Scientist: A lysine on one of the target's strands hydrogen-bonds to the binder's backbone. The target is a nucleoside deaminase from Clostridium, and the design is a 64-residue minibinder.

Target: MAFSDEYFMLAAIEMAQYARDKGEDPFGAVLVYNAQIVHKSYDRSIELCDPTFHAELALISEYCRLNHKFNLQGYSLYSSAEPCVMCSGSIKWARISKVIFSVSQSMLQQMSGGRTKPSCDSILNTGKKKIEVIGPFMSDEGLKVFDGYTFIPKNDRIK

Starting binder: VRRSDEDDEEFLESLLTPEETALFRERHGPMSFVAVRVARRLADRAGLGDDPEAQRAALREPLQ

In silico complex, binder last:
Amino acid sequence: MAFSDEYFMLAAIEMAQYARDKGEDPFGAVLVYNAQIVHKSYDRSIELCDPTFHAELALISEYCRLNHKFNLQGYSLYSSAEPCVMCSGSIKWARISKVIFSVSQSMLQQMSGGRTKPSCDSILNTGKKKIEVIGPFMSDEGLKVFDGYTFIPKNDRIK
Amino acid sequence: VRRSDEDDEEFLESLLTPEETALFRERHGPMSFVAVRVARRLADRAGLGDDPEAQRAALREPLQ
């Protein structure tokens, strides 16, 4: 690593902090191509009343539409947290080559008391393994966005 | 709370020349404050979080 991997992960984590500061769940992601961040996103599911507006899915959907791209082979996705089943599917459909995440689903479960969920690797690589998955990575930094954070179900925050 | 774009803009302008600031904004695009905050975290992780020269170097590196 490079310094570049650390930089990109910290950017994803700052997007997560931005989401938290706006009253969203603290999740952020960045899309990287040729060692440059080409798109940034954060969870906006509460603001937009859209249960699918997770950082990773929104990142892919927005970037692809804005740039008229259907295939993201050669791109890397950095997420502040391990992608859920929905976002993992979007990464697979987009053919992203590499996924790096900071806070694992097991770490999130320990903090929130939620149920066990499948790893993103198990979803992304159900057939031929073609997507590199790296994580946890820099979880010491990724966990900081949860300092003092209270997990409240989204239905209890939407009025 | 370091959540105001105005606070991040003042910090950026206190460390970079006007020309460097314009390049910085052009290269980082929307939500350029993220790059400011990452630069500060990188300096902190290196033990240089209060060193203005280290902060300037981190902000200028992507401009080169």

What surrounds that lysine?

Colleague: It is the target's K40, which meets the backbone of binder H28 and P30. Nearby, the binder's third helix lies against target Y7, L10, A11 and Y18, while its arginines reach acidic residues such as E14 and E141. Every structure and outcome here is a model's prediction, untested by experiment.

Scientist: Does the binder swap E61A make a weaker or stronger partner for the target?

Colleague: Stronger, the predictions suggest, so this mutant becomes the current lead. E61, in the fourth helix, has no lasting target contact, and alanine only grazes target M1. Shedding a negative charge near an acidic target may help, but the contacts explain little.

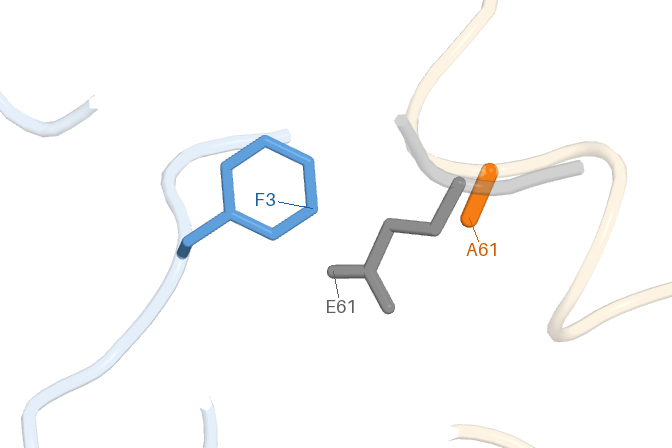
E61A near target F3, with the old side chain gray, the new one orange and target residues blue. Here and below, any dashes link polar atoms that lie close in one sampled model; a bond that most other predictions lack is treated as absent in the text.

Scientist: Is A43L a favourable change for binding?

Colleague: Yes, it is predicted to be highly favourable, and it joins E61A in the current lead. Neither residue at this third-helix position holds a contact with the target, so the interface doesn't explain the gain. Leucine might steady the binder's own fold.

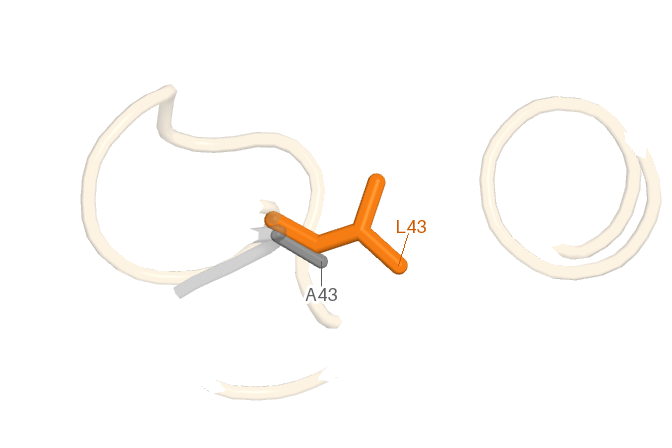
A43L, with no target residue close enough to draw.

Scientist: Is the binder worse than the current lead after M31F?

Colleague: No, predicted binding is about the same, and the lead stands. M31, in the loop before the third helix, rests against target M15, Y18 and Y42. Phenylalanine keeps those partners and adds K40, while binder R45 loses its salt bridge to target D140. This patch seems to accept either large hydrophobic side chain.

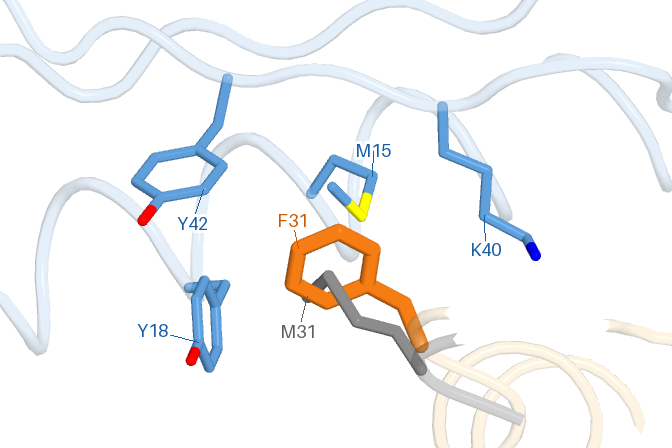
M31F with target M15, Y18, K40 and Y42.

Scientist: Might the P62Q mutant bind more poorly?

Colleague: Yes, poorer binding is expected. P62, in the fourth helix, sits against target F3. Glutamine keeps that contact and also touches and hydrogen-bonds to target Y7, so the contacts don't account for the decline. Perhaps proline's rigid, nonpolar ring suits the aromatic F3 better.

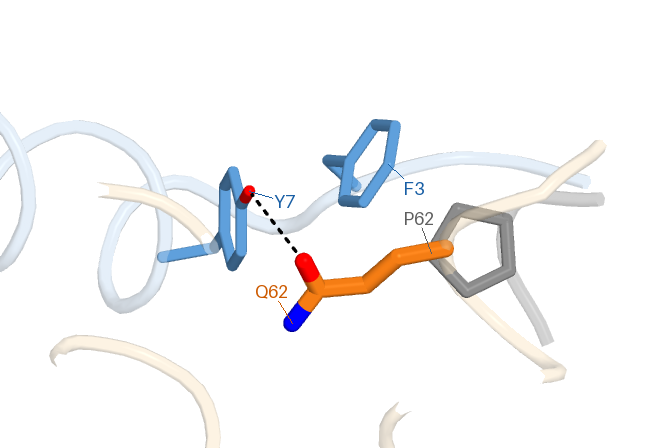
P62Q with target F3 and Y7.

Scientist: What would you expect L42Y to do to binding strength?

Colleague: Probably weaken it greatly. Binder L42, in the third helix, nestles against target L10. Tyrosine spreads across target F3, E6, Y7 and L10, but the binder shifts, and H28 and P30 lose their backbone hydrogen bonds to K40. I infer that the ring is too bulky for the original seating.

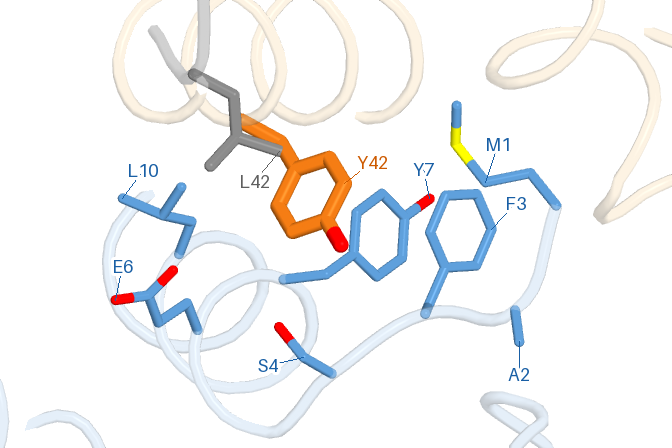
L42Y with target residues including F3, E6, Y7 and L10.

Scientist: Can V34P be regarded as beneficial?

Colleague: No, it is predicted to be very detrimental. V34, early in the third helix, touches target A11, E14 and K40, whereas proline touches E14 and Y18. The binder moves, and its backbone bonds to K40 disappear. Proline lacks a backbone amide hydrogen and may distort this stretch, besides giving up the fit against A11.

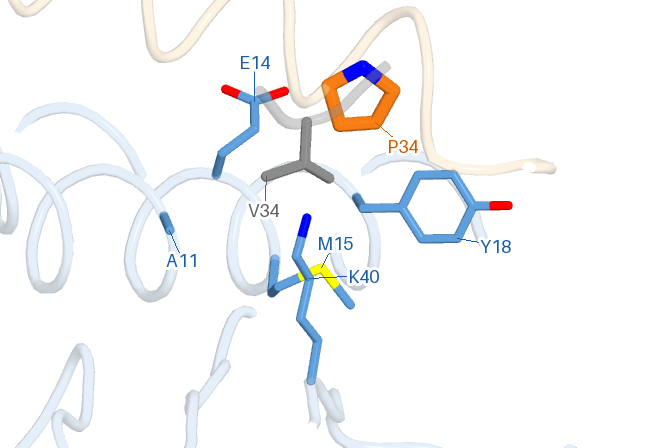
V34P with target A11, E14, M15, Y18 and K40.

Scientist: Do A35Y and V38I together make a weaker or stronger partner?

Colleague: Much weaker, by prediction. Both lie in the third helix. Isoleucine keeps valine's contacts with target Y7, L10 and A11. A35 only brushes Y7, while tyrosine leans on K40 and hydrogen-bonds to it, and the binder's backbone bonds to that lysine vanish. Tyrosine may be competing for K40, but neither swap appears alone, so I can't assign the loss.

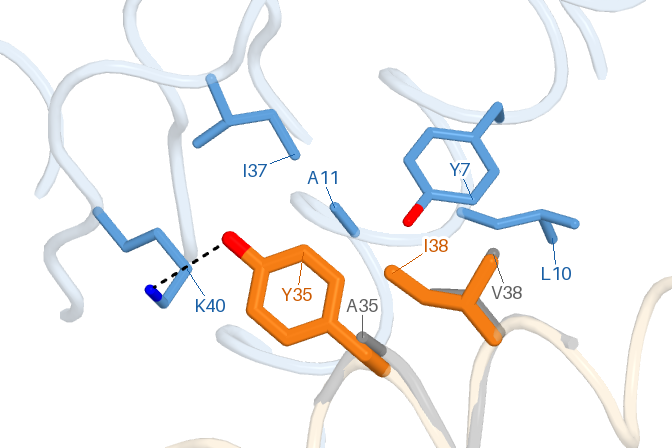
A35Y and V38I with target Y7, L10, A11, I37 and K40.

Scientist: Is M31L with Q64K favourable?

Colleague: No, it is predicted to be unfavourable. Leucine keeps target M15 but misses Y18 and Y42, which methionine and phenylalanine both reach. Position 64, at the binder's tail, has no persistent target contact either way. Leucine's shorter reach is a plausible cause, though the pairing leaves that unproven.

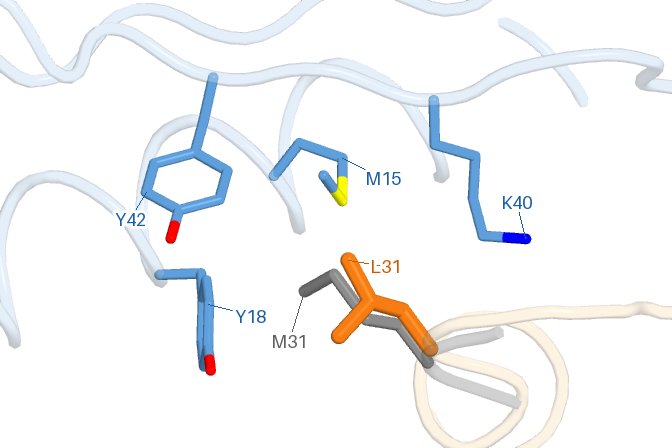
M31L with target M15, Y18, K40 and Y42.

Scientist: Is the binder worse after R37K and R45M?

Colleague: No, it is predicted to bind better, and both swaps enter the current lead. In the third helix, K37 still lies against target E14 but lacks arginine's salt bridge. R45 pairs with target D140 and E141, whereas methionine lightly touches L10, M138 and E141. Elsewhere, binder R2 gains contact with target Q17 and a salt bridge to D21. Exposed salt bridges often contribute little, which may make the old ones dispensable, but neither swap can take the credit alone.

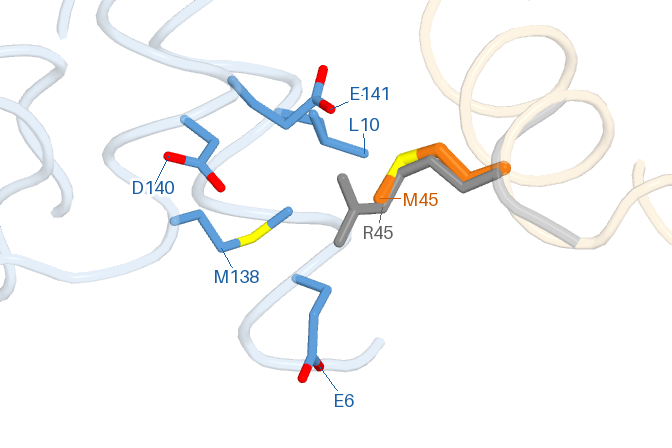
R45M with target E6, L10, M138, D140 and E141.

Scientist: Might L42Y bind more poorly on this new lead?

Colleague: Yes, far poorer binding is expected. Leucine here touches target Y7 and L10. Tyrosine adds M1, E6 and a hydrogen bond to S4, but the backbone bonds to K40 go, as does binder R2's bridge to D21. The extra local contact seems to come at the expense of the rest of the interface.

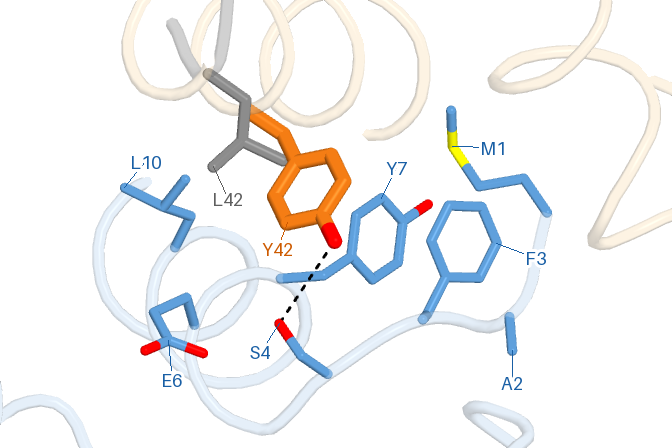
L42Y with target residues including M1, S4, E6, Y7 and L10.

Scientist: What should L42Y and P62Q do together?

Colleague: Probably weaken binding severely. The tyrosine again hydrogen-bonds to target S4, and the glutamine to target Y7. Yet the backbone bonds to K40 are lost, and binder M31 leaves the target's Y42. Each swap is unfavourable alone, and combining them brings no predicted rescue.

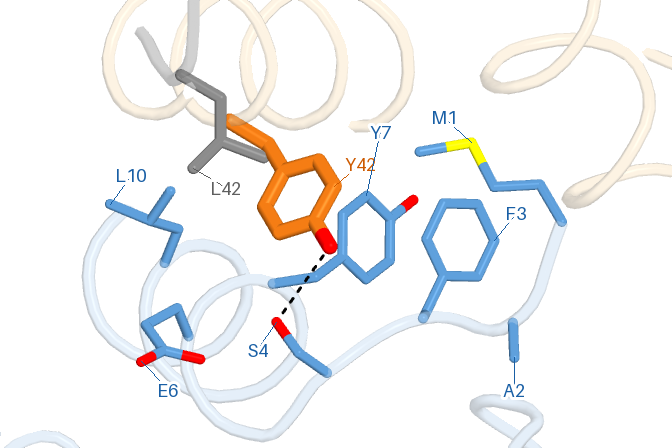
L42Y in the paired mutant, with target residues including M1, S4, E6, Y7 and L10.

Scientist: Can P62Q alone be regarded as beneficial on the current lead?

Colleague: No, it is again predicted to be detrimental. Glutamine retains proline's contact with target F3 and adds the hydrogen bond to Y7. That bond may not repay the cost of taking a polar side chain out of water.

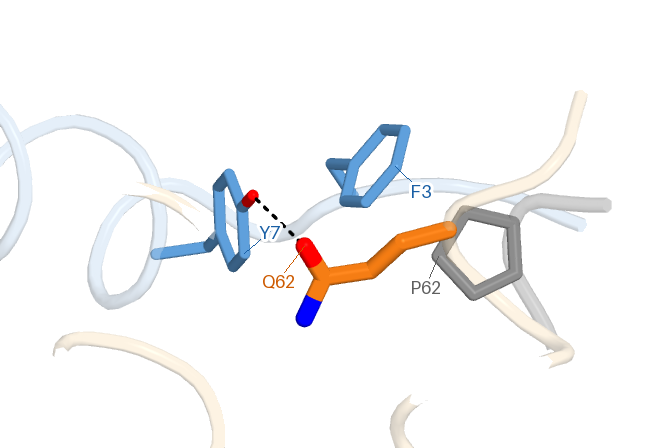
P62Q with target F3 and Y7.

Scientist: Is the mutant with L42Y and M45R a weaker or stronger partner?

Colleague: Far weaker, the predictions say. The restored arginine replaces methionine's light touches with salt bridges to target E6, D140 and E141, and tyrosine again reaches beyond Y7 and L10 to M1 and E6. But the K40 backbone bonds are gone, along with binder M31's contact with target Y42. This resembles L42Y alone, so the salt bridges apparently cannot compensate.

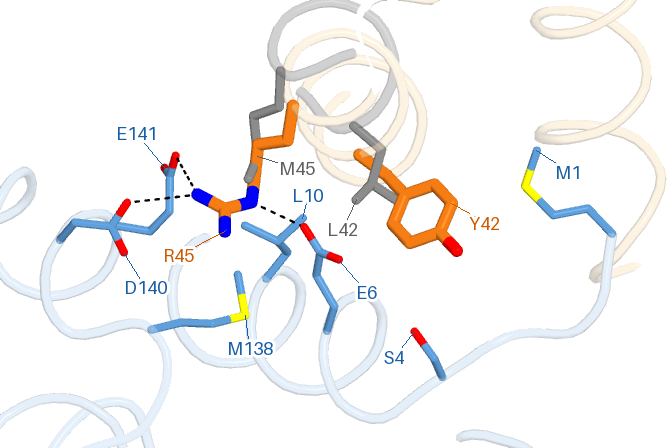
L42Y and M45R with target residues including E6, L10, M138, D140 and E141.

Scientist: Is F33M with V38M favourable?

Colleague: No, it is predicted to be strongly unfavourable. In the lead's third helix, F33 covers target Y18, and V38 fits against Y7, L10 and A11. The mutant has no reliable modelled placement, so I can't describe new contacts. Losing the aromatic ring, or forcing a longer side chain into valine's space, could be responsible.

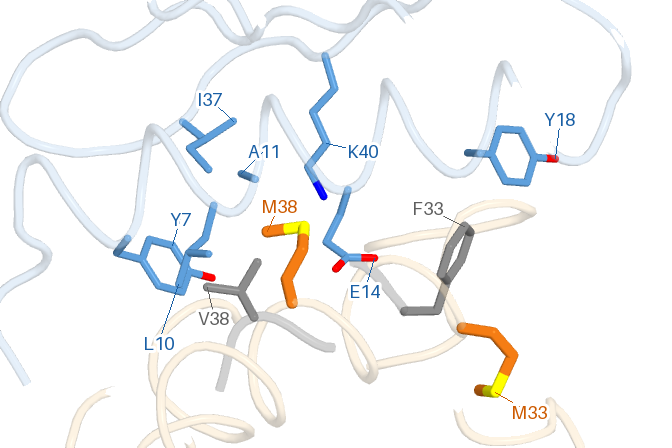
F33M and V38M with target residues including Y7, L10, A11 and Y18.

Scientist: Is the binder worse after A22E?

Colleague: No, it should bind about the same, and the lead is unchanged. This second-helix position stays out of regular contact with the target as either alanine or glutamate, which is probably why the added charge matters so little.

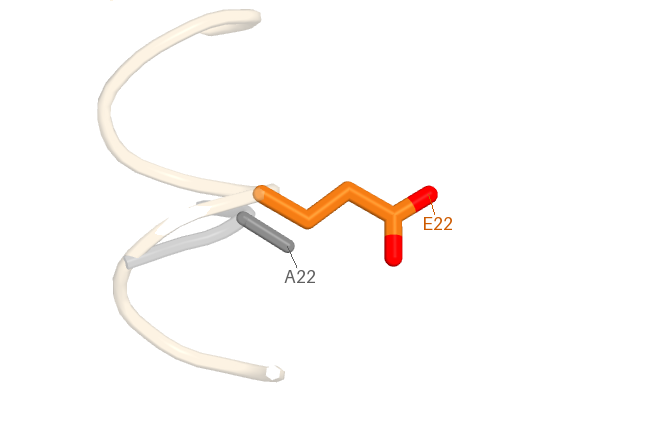
A22E, with no target residue near enough to show.

Scientist: Might A58V with P62Q bind more poorly?

Colleague: Yes, poorer binding is expected. Position 58, in the fourth helix, has no stable target contact before or after. Glutamine extends from target F3 to Y7, this time without the hydrogen bond. The result matches P62Q alone, with no sign that valine offsets it.

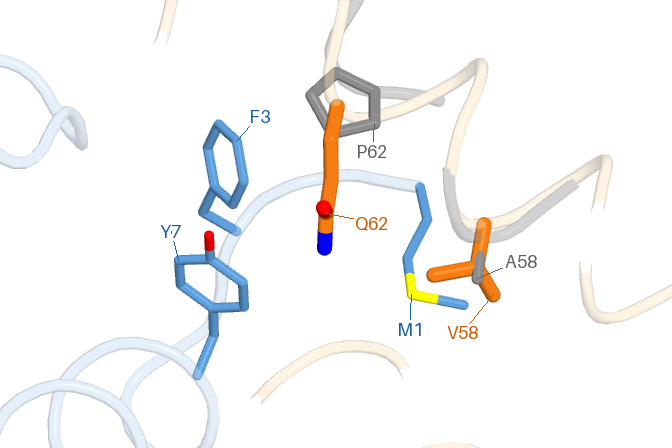
A58V and P62Q with target M1, F3 and Y7.

Scientist: Which design is best overall?

Colleague: The one carrying E61A, A43L, R37K and R45M. It is predicted to bind far better than the starting design, with a confidently modelled interface.

Final binder: VRRSDEDDEEFLESLLTPEETALFRERHGPMSFVAVKVARRLLDMAGLGDDPEAQRAALRAPLQ

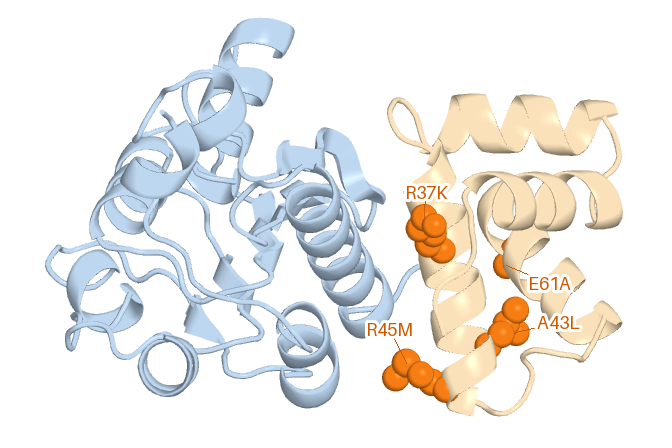
The final complex, with the target pale blue, the binder pale orange and side chains that differ from the start as orange spheres.

Scientist: So what does this target want from a binder?

Colleague: The predictions favour keeping the backbone of binder H28 and P30 hydrogen-bonded to target K40. They favour modestly sized hydrophobic side chains along the third helix, with V34 against target A11, V38 against Y7, L10 and A11, and L42 against Y7 and L10. Position 31 suits methionine or phenylalanine, which span target M15, Y18 and Y42. The best design also keeps the aromatic F33 on target Y18 and the rigid P62 on target F3.

Its salt bridges run from binder R41 to target E14 and E141, and from binder R2 to target D21, while lysine at 37 and methionine at 45 are favoured as a pair. Leucine at 43 and alanine at 61 are predicted to help with little or no target contact.

The predictions argue against tyrosine at 42, proline at 34 and glutamine at 62, and against the pairs A35Y with V38I, F33M with V38M, and M31L with Q64K. Above all, they disfavour new local contacts that come at the cost of the backbone's hold on K40.